# Substitutions in a minibinder against beta-hydroxyacyl-ACP dehydratase

The target is beta-hydroxyacyl-ACP dehydratase from Clostridia.

Target sequence: MSFIMVDRVCEVNASSIKTIKLLSIAEPVYEIHFPFFPVLPAVLLLENVKQSIDLFMKKNGEEGKVYFFNGIKKLKVYKALFPGDAIITEVSLTRKVDDYYLFDANIYNNEMIAAKLKEVKVVVGKENCIWEKELQSQD

Starting binder sequence: SRADLILAMNSGNGILEIEMKRKGNKLVFTHTFTVEEIDDEAKEVVDDIIEVLLKSHKILFGGVPTAKVEYKPNNKVIITITFSPPPQ

Structure prediction before any mutation:
């Protein structure tokens, strides 16, 4: 099962992207999180940012690069989000070097901060991604 | 209450923090939040929350997630979810 966490790109430039996602009670995650009290799982905010970064990479001509998400320093959640809410996600490229990119993100609902992500690390390579090599070497 | 604990996990005054990091061939998620009181009722609700977190993380990332919970001073709860990547 895959989750679509971006509905539309609102704005994009060389250093940032802004996206929107409309949360719907029809999404299957609310059947398990939680019966009788549907609330967006906080980890789906990470997926929302990951998908926003994928769109940033595509729209800035970086789609030919092999990359993967290596981690985040912190995801901080300030308010719960529910079906019926809309979230606006603003992702900013804060560092771009040969081996990795860093992004920060702010997620808004009703013009109020709902979550912040700091130092979302994307490891970038041309071939033989270093993370794939490390996974294979653990045998 | 159950609803109050669910809200603490997903909202509040910045009391829910999530870290994700890769340790070798595993992904590790750390959920840190604070409750009003750590008693038997709160622990039962946290156990239910862990079950749901395991299901949701399995849906999101695949593999077989496992969970660990720690109850710390000042009513702090740390839930650590660990899972291996899917087979190649």
């Amino acid at each position: 099962m895959s989750f679509i966490m971006v509905d539309r790109v609102c704005e994009v430039n060389a250093s940032s992207i802004k996206t929107i996602k409309l949360l719907s009670i029809a999404e299957p995650v609310y059947e398990i999180h939680f019966p009788f009290f549907p609330v967006l799982p906080a980890v789906l905010l990470l997926e929302n940012v990951k998908q926003s970064i994928d769109l940033f990479m595509k729209k800035n001509g970086e789609e030919g690069k092999v990359y993967f998400f290596n981690g985040i320093k912190k995801l901080k959640v300030y308010k719960a989000l529910f079906p019926g809410d809309a979230i606006i996600t603003e992702v900013s490229l804060t560092r771009k070097v040969d081996d990795y990119y860093l992004f920060d993100a702010n997620i808004y609902n009703n013009e109020m901060i709902a979550a912040k992500l700091k130092e979302v690390k994307v490891v970038v390579g041309k071939e033989n991604c270093i993370w794939e090599k490390e996974l294979q070497s653990q045998d | 209450s159950r609803a109050d604990l669910i809200l603490a996990m997903n909202s509040g005054n910045g009391i829910l923090e999530i870290e994700m990091k890769r340790k070798g061939n595993k992904l590790v998620f750390t959920h840190t939040f604070t409750v009003e009181e750590i008693d038997d009722e709160a622990k039962e609700v946290v156990d239910d929350i862990i079950e749901v977190l395991l299901k949701s993380h399995k849906i999101l990332f695949g593999g077989v997630p496992t969970a660990k919970v720690e109850y710390k001073p000042n009513n702090k709860v740390i839930i650590t979810i660990t899972f291996s990547p899917p087979p190649q």

All structures and binding outcomes here are computed predictions, not experimental measurements.

## Trial 1: serine 11 to alanine, glutamate 17 to aspartate, lysine 55 to glutamate

In the starting binder, loop residue Ser11 rests against target Lys79. Binder Glu17, in strand 1, grazes target Lys74, Leu75 and Lys76, and binder Lys55, in helix 2, grazes target Ile32.

The predicted consequence of these substitutions is preserved binding. Ala11 lies against target Val77, Tyr78 and Lys79, and Asp17 forms a salt bridge with target Lys76, but the added contacts bring no clear benefit. The starting design stays.

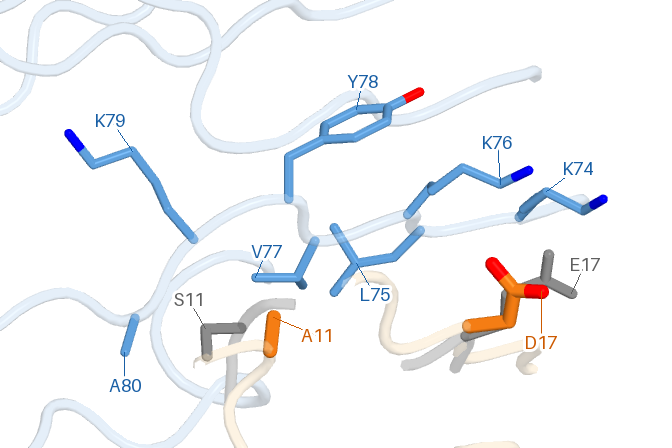
Serine 11 to alanine and glutamate 17 to aspartate beside target Lys74 through Ala80, with old side chains gray, new ones orange and target residues blue. Only one of the repeated predictions is pictured each time, with dashes for its possible hydrogen bonds; the discussion ignores those that don't recur across predictions.

## Trial 2: asparagine 10 to aspartate

Asn10, in the binder's first helix, touches target Val39 and shares a backbone hydrogen bond with target Ala80.

With aspartate here, computed binding comes out about equal to that of the starting design, which is kept. Asp10 hydrogen-bonds to target His33 and, backbone to backbone, to target Ala42. One polar arrangement seems to replace another of similar worth.

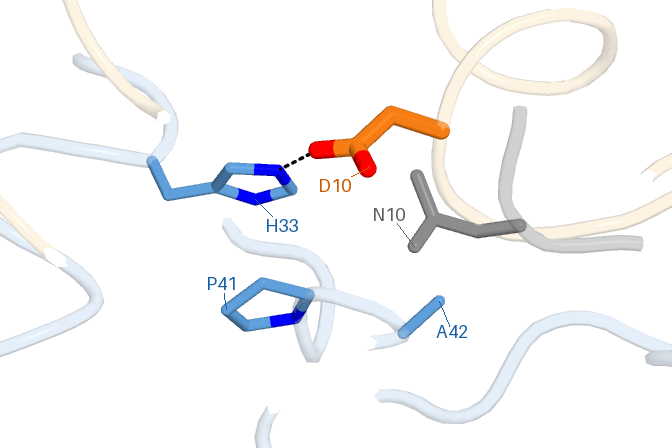
Asparagine 10 to aspartate near target His33, Pro41 and Ala42, with the old binder laid onto the new pose.

## Trial 3: serine 11 to glycine, isoleucine 15 to leucine, leucine 27 to lysine

In the binder's loop, Ser11 contacts target Lys79 and Ile15 brushes target Val77. Binder Leu27, in strand 2, has no lasting contact.

This variant is predicted to bind far more strongly than the starting design, and it becomes the best design so far. Gly11 makes a backbone hydrogen bond with target Lys79, Leu15 remains peripheral, and binder Lys27 and Arg22 form salt bridges with target Glu132. Glycine may allow a backbone shape that serine disfavors, while lysine complements an acidic neighbor, though their contributions cannot be separated.

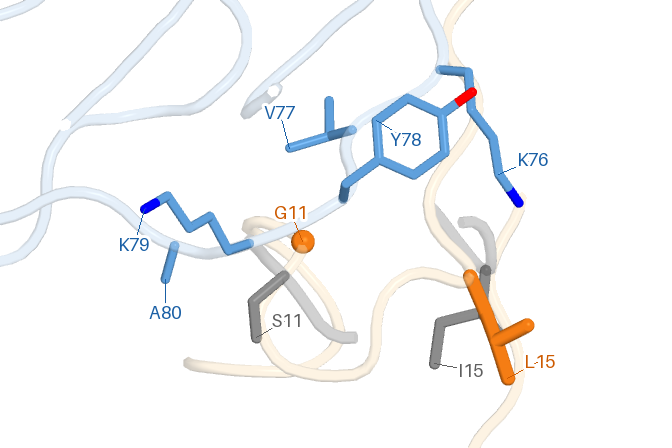
Serine 11 to glycine and isoleucine 15 to leucine beside target Lys76 through Ala80.

## Trial 4: isoleucine 59 to phenylalanine

Binder Ile59, in helix 2, leans on target Phe3.

Phenylalanine here leaves predicted binding on par with the best design so far, and it is not adopted. The ring reaches target Met1, Pro28, Val29 and Ile32, while binder Arg22 loses its salt bridge to target Glu132. Gains and losses may cancel.

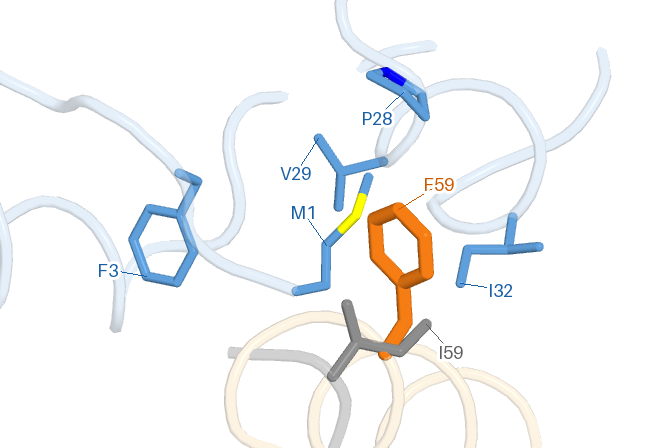
Isoleucine 59 to phenylalanine among target Met1, Phe3, Pro28, Val29 and Ile32.

## Trial 5: glycine 11 to serine, leucine 15 to arginine, glutamate 19 to aspartate

Binder Gly11 bonds to the backbone of target Lys79. Binder Leu15 only skims target Val77, as strand residue Glu19 does target Ile72 and Lys73.

The modelled consequence is greatly weakened binding, so the set is dropped. Ser11 sits against target Lys79 and Ala80 without the backbone bond, whereas Arg15 and Asp19 stay marginal. Losing glycine is therefore the likeliest cause.

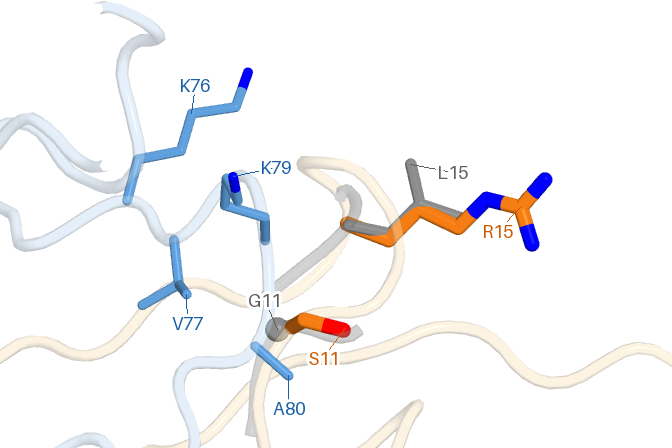
Glycine 11 to serine and leucine 15 to arginine near target Lys76, Val77, Lys79 and Ala80.

## Trial 6: isoleucine 49 to glutamate

Ile49, in the binder's second helix, makes a hydrophobic contact with target Phe34.

With glutamate, predicted binding comes out stronger than for the best design so far, and the substitution is carried forward. Glu49 hydrogen-bonds to target His33, and binder Asn10 now does too. Histidine's ring can both donate and accept hydrogen bonds, so polar partners plausibly repay the lost hydrophobic contact.

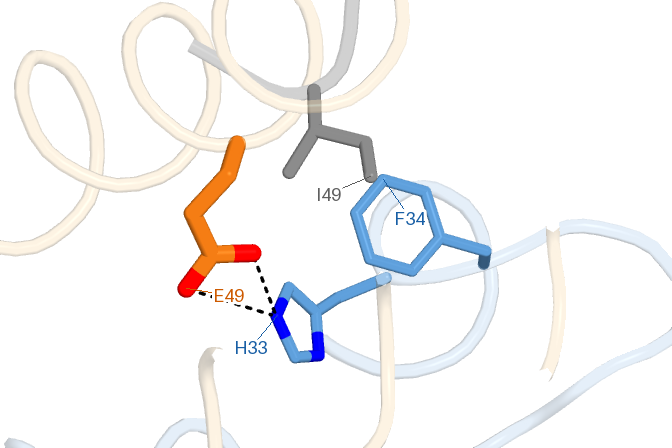
Isoleucine 49 to glutamate beside target His33 and Phe34.

## Trial 7: asparagine 25 to isoleucine, glutamate 49 to tyrosine, phenylalanine 61 to leucine

Binder Asn25, in a loop, grazes target Trp131. In the binder's second helix, Glu49 bonds to target His33 and Phe61 lies against target Leu46 and Phe69.

The variant is expected to bind more weakly than the best design so far and is set aside. Tyr49 presses on target His33 and Phe34, but neither it nor binder Asn10 hydrogen-bonds to the histidine. Leu61 loses the phenylalanine's contacts, and Ile25 stays peripheral. The lost polar bonds are a plausible cause, though not an isolated one.

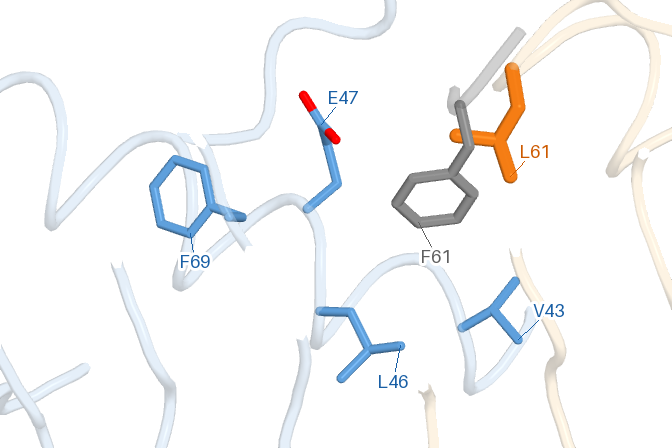
Phenylalanine 61 to leucine near target Val43, Leu46, Glu47 and Phe69.

## Trial 8: glycine 14 to leucine, aspartate 48 to valine, phenylalanine 61 to isoleucine

The binder's loop residue Gly14 lightly touches target Lys76 through Tyr78. In its second helix, Asp48 brushes target Phe34 and Phe61 meets target Leu46 and Phe69.

Together these substitutions make a far poorer binder in the prediction, and none is kept. Leu14, Val48 and Ile61 contact target Tyr78, Phe34 and Phe69, respectively. Binder Met20 switches its backbone bond from target Ile72 to Lys73, suggesting that the strand pairing is disturbed, perhaps by bulk in the preceding loop.

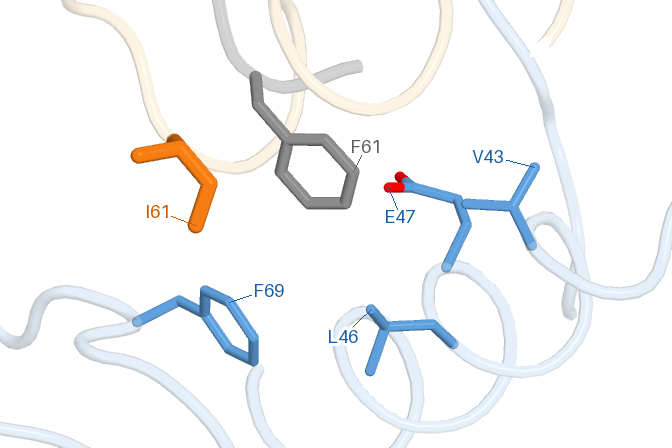
Phenylalanine 61 to isoleucine near target Val43, Leu46, Glu47 and Phe69.

## Trial 9: asparagine 10 to tyrosine, glycine 11 to aspartate

Binder Asn10 hydrogen-bonds to target His33 and the backbone of target Ala42, while binder Gly11 pairs with target Lys79.

The computed consequence is much weaker binding, and the pair is discarded. Tyr10 keeps a bond to target His33 and spreads over nearby residues, while Asp11 bonds to target Ala80 instead of Lys79. The richer contacts do not explain the drop; loop strain without glycine is one possibility.

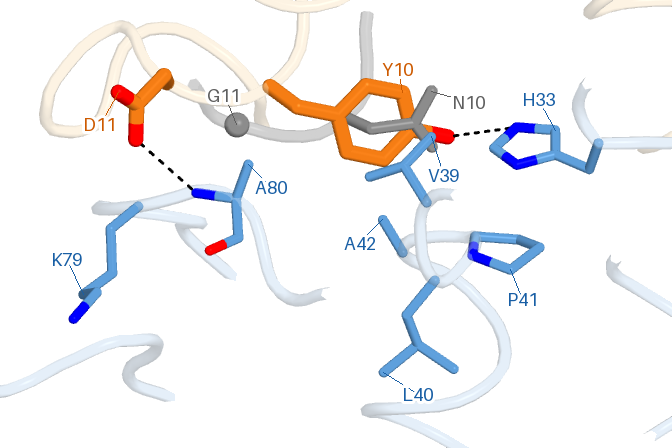
Asparagine 10 to tyrosine and glycine 11 to aspartate near target His33, Val39 through Ala42, Lys79 and Ala80.

## Trial 10: asparagine 10 to tryptophan, isoleucine 18 to leucine, methionine 20 to tyrosine

Binder Asn10 bonds to target His33 and Ala42. Along the binder's first strand, Ile18 touches target Ala42 and Leu75, and Met20 touches target Asn70 and Gly71.

With these substitutions, modelled binding comes out far weaker than for the best design so far, which stands. Leu18 and Tyr20 keep the strand's backbone bonds, but Trp10 loses asparagine's hydrogen bonds, and binder Glu49 also loses its bond to target His33. The bulky indole probably disrupts this polar site, although the strand changes may contribute.

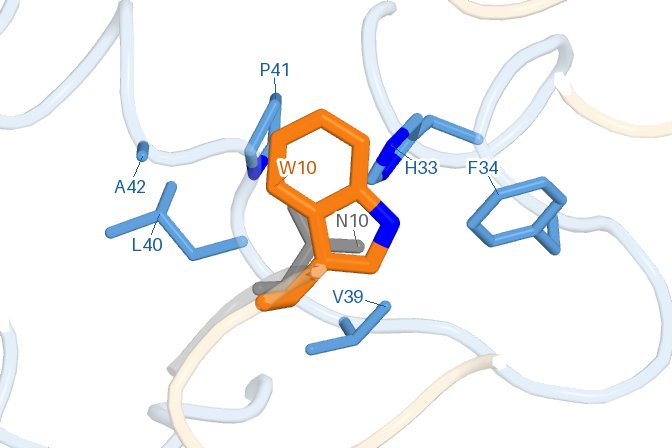
Asparagine 10 to tryptophan among target His33, Phe34 and Val39 through Ala42.

## Trial 11: leucine 15 to threonine, isoleucine 59 to alanine

Binder Leu15 just reaches target Val77, and binder Ile59 rests on target Met1 and Phe3.

This variant is expected to bind on par with the best design so far and is not taken up. Thr15 remains at the margin, and Ala59 still meets target Phe3. Neither larger side chain appears to contribute much.

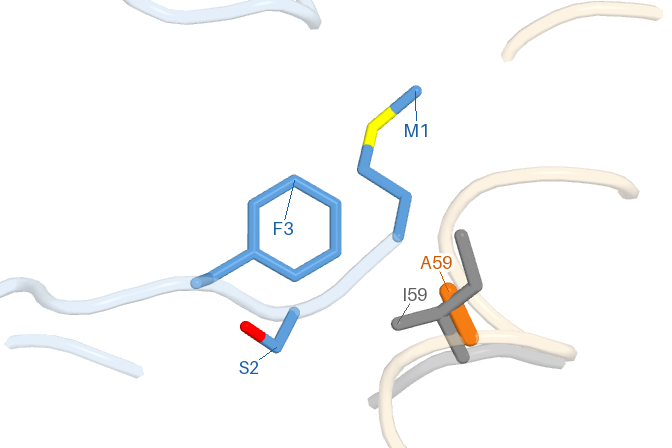
Isoleucine 59 to alanine beside target Met1, Ser2 and Phe3.

## Trial 12: methionine 20 to tryptophan, serine 56 to leucine

Binder Met20 lies over target Asn70 and Gly71 and shares a backbone bond with target Ile72. Binder Ser56, in helix 2, touches target Phe3.

The pair makes a better predicted binder, which becomes the best design so far. Trp20 keeps the backbone bond and covers target Phe69, Gly71 and Ile72, while Leu56 reaches target Phe3, Pro41 and Val43. Both probably bury more nonpolar surface, and neither can be credited alone.

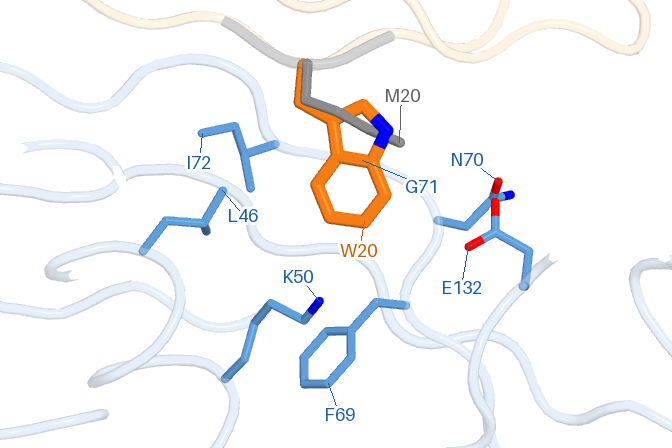
Methionine 20 to tryptophan near target Leu46, Lys50, Phe69 through Ile72 and Glu132.

## Trial 13: isoleucine 59 to tyrosine

Binder Ile59 still sits against target Met1 and Phe3.

The predicted consequence of tyrosine is preserved binding, so isoleucine stays. Tyr59 lies along target Met1 through Phe3 and hydrogen-bonds to the backbone of target Met1 and Ser2. Chain ends are often mobile and hydrated, which may make such bonds worth little.

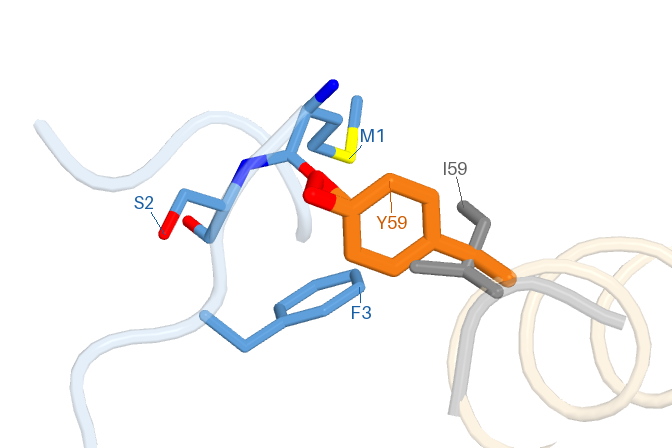
Isoleucine 59 to tyrosine beside target Met1, Ser2 and Phe3.

## Trial 14: glycine 11 to aspartate, glycine 14 to phenylalanine

Both binder glycines hydrogen-bond through their backbones, Gly11 to target Lys79 and Gly14 to target Lys76.

With both replaced, computed binding comes out far weaker, and the glycines are retained. Asp11 has no stable partner, and Phe14 leans on target Lys76 and Tyr78 without the bond. Binder Ile6 and Leu7 also leave target Phe37, so a reshaped loop may be displacing helix 1.

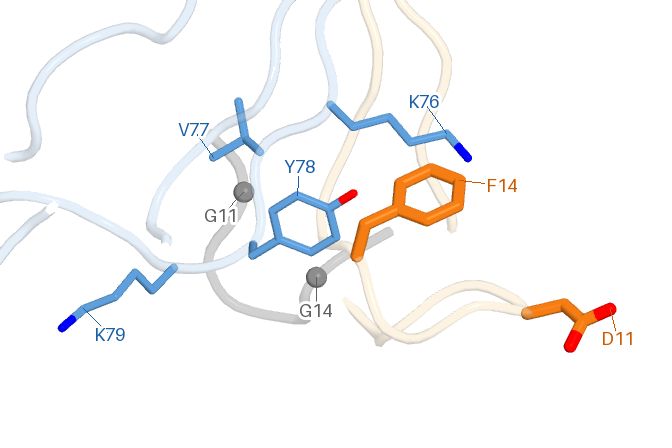
Glycine 14 to phenylalanine and glycine 11 to aspartate beside target Lys76 through Lys79.

## Trial 15: glycine 12 to valine, glutamate 49 to isoleucine

Binder Gly12, in the same loop, skims target Lys79 and Ala80, and binder Glu49 bonds to target His33.

The variant is predicted to bind far more weakly than the best design so far and is dropped. Ile49 returns to target Phe34, and target His33 loses its bonds to binder positions 10 and 49, reversing trial 6. Val12 hardly meets the target, but its branched side chain may add a cost by restricting the loop.

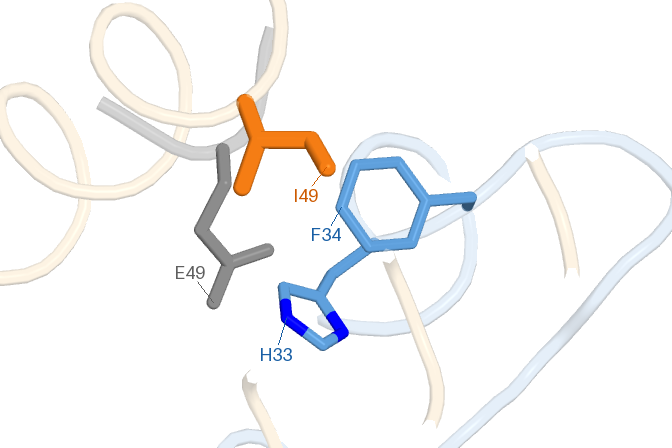
Glutamate 49 to isoleucine beside target His33 and Phe34.

## Trial 16: isoleucine 18 to methionine, phenylalanine 61 to tyrosine, phenylalanine 83 to asparagine

Binder Ile18 contacts target Ala42 and Leu75, binder Phe61 now meets target Leu46 and Lys50, and binder Phe83, in strand 4, rests on target Trp131.

These substitutions leave modelled binding level with the best design so far and are not kept. Met18 holds its backbone bond to target Leu75 and adds target Val43, while Tyr61 and Asn83 largely disengage. Either the aromatic contacts matter little or methionine compensates.

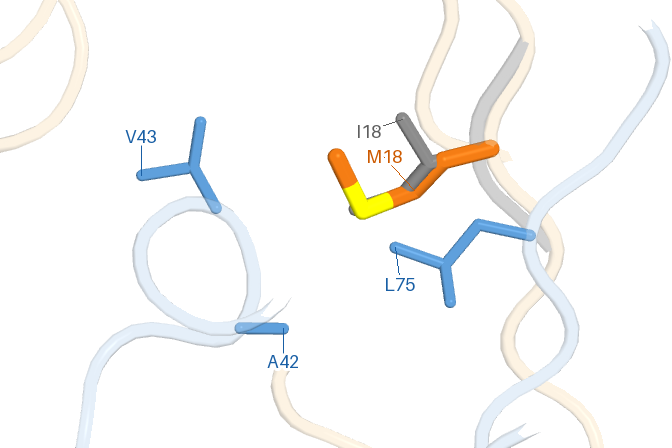
Isoleucine 18 to methionine near target Ala42, Val43 and Leu75.

## Trial 17: phenylalanine 61 to proline

Binder Phe61 sits late in helix 2, against target Leu46 and Lys50.

The computed consequence of proline is preserved binding, and phenylalanine stays. Pro61 makes no lasting contact, and binder Leu56, His57 and Leu60 leave target Val43 as binder His31 meets it. The contacts do not readily explain this tolerance, but it suggests that the losses in trials 7 and 8 come mainly from the other substitutions.

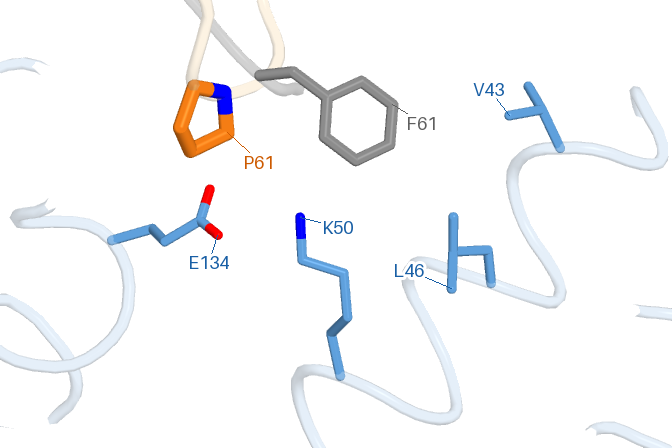
Phenylalanine 61 to proline near target Val43, Leu46, Lys50 and Glu134.

## The final design

The best design overall comes from trial 12 and is predicted to bind far more strongly than the start, with a confidently modelled interface. It carries serine 11 to glycine, isoleucine 15 to leucine, methionine 20 to tryptophan, leucine 27 to lysine, isoleucine 49 to glutamate and serine 56 to leucine.

Final binder sequence: SRADLILAMNGGNGLLEIEWKRKGNKKVFTHTFTVEEIDDEAKEVVDDEIEVLLKLHKILFGGVPTAKVEYKPNNKVIITITFSPPPQ

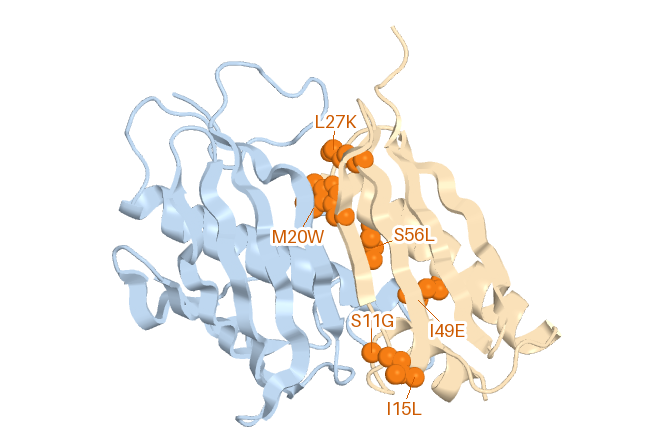
The final complex, with the target pale blue, the binder pale orange and side chains that differ from the start as orange spheres.

## What this target wants from a binder

The predictions favor backbone pairing of binder positions 16, 18 and 20 with target Val77, Leu75 and Ile72, preceded by a loop with glycines at 11, 12 and 14. Every variant replacing one of those glycines fares far worse, although always alongside other substitutions.

They also favor polar partners for target His33: glutamate at binder position 49, the only gain traced to a single substitution, and a small polar residue such as asparagine at 10. Binder Lys27 near target Glu132 and the hydrophobic pair Trp20 and Leu56 belong to favorable combinations. Nonpolar binder residues 6, 7, 52 and 60 cover target Phe34, Phe37 and Val43, though they are untested.

Binder positions 59 and 61 tolerate varied side chains without clear gain. The predictions argue against adding side chains to the loop glycines, placing bulky rings at 10 or putting hydrophobic residues at 49, even when these create new contacts.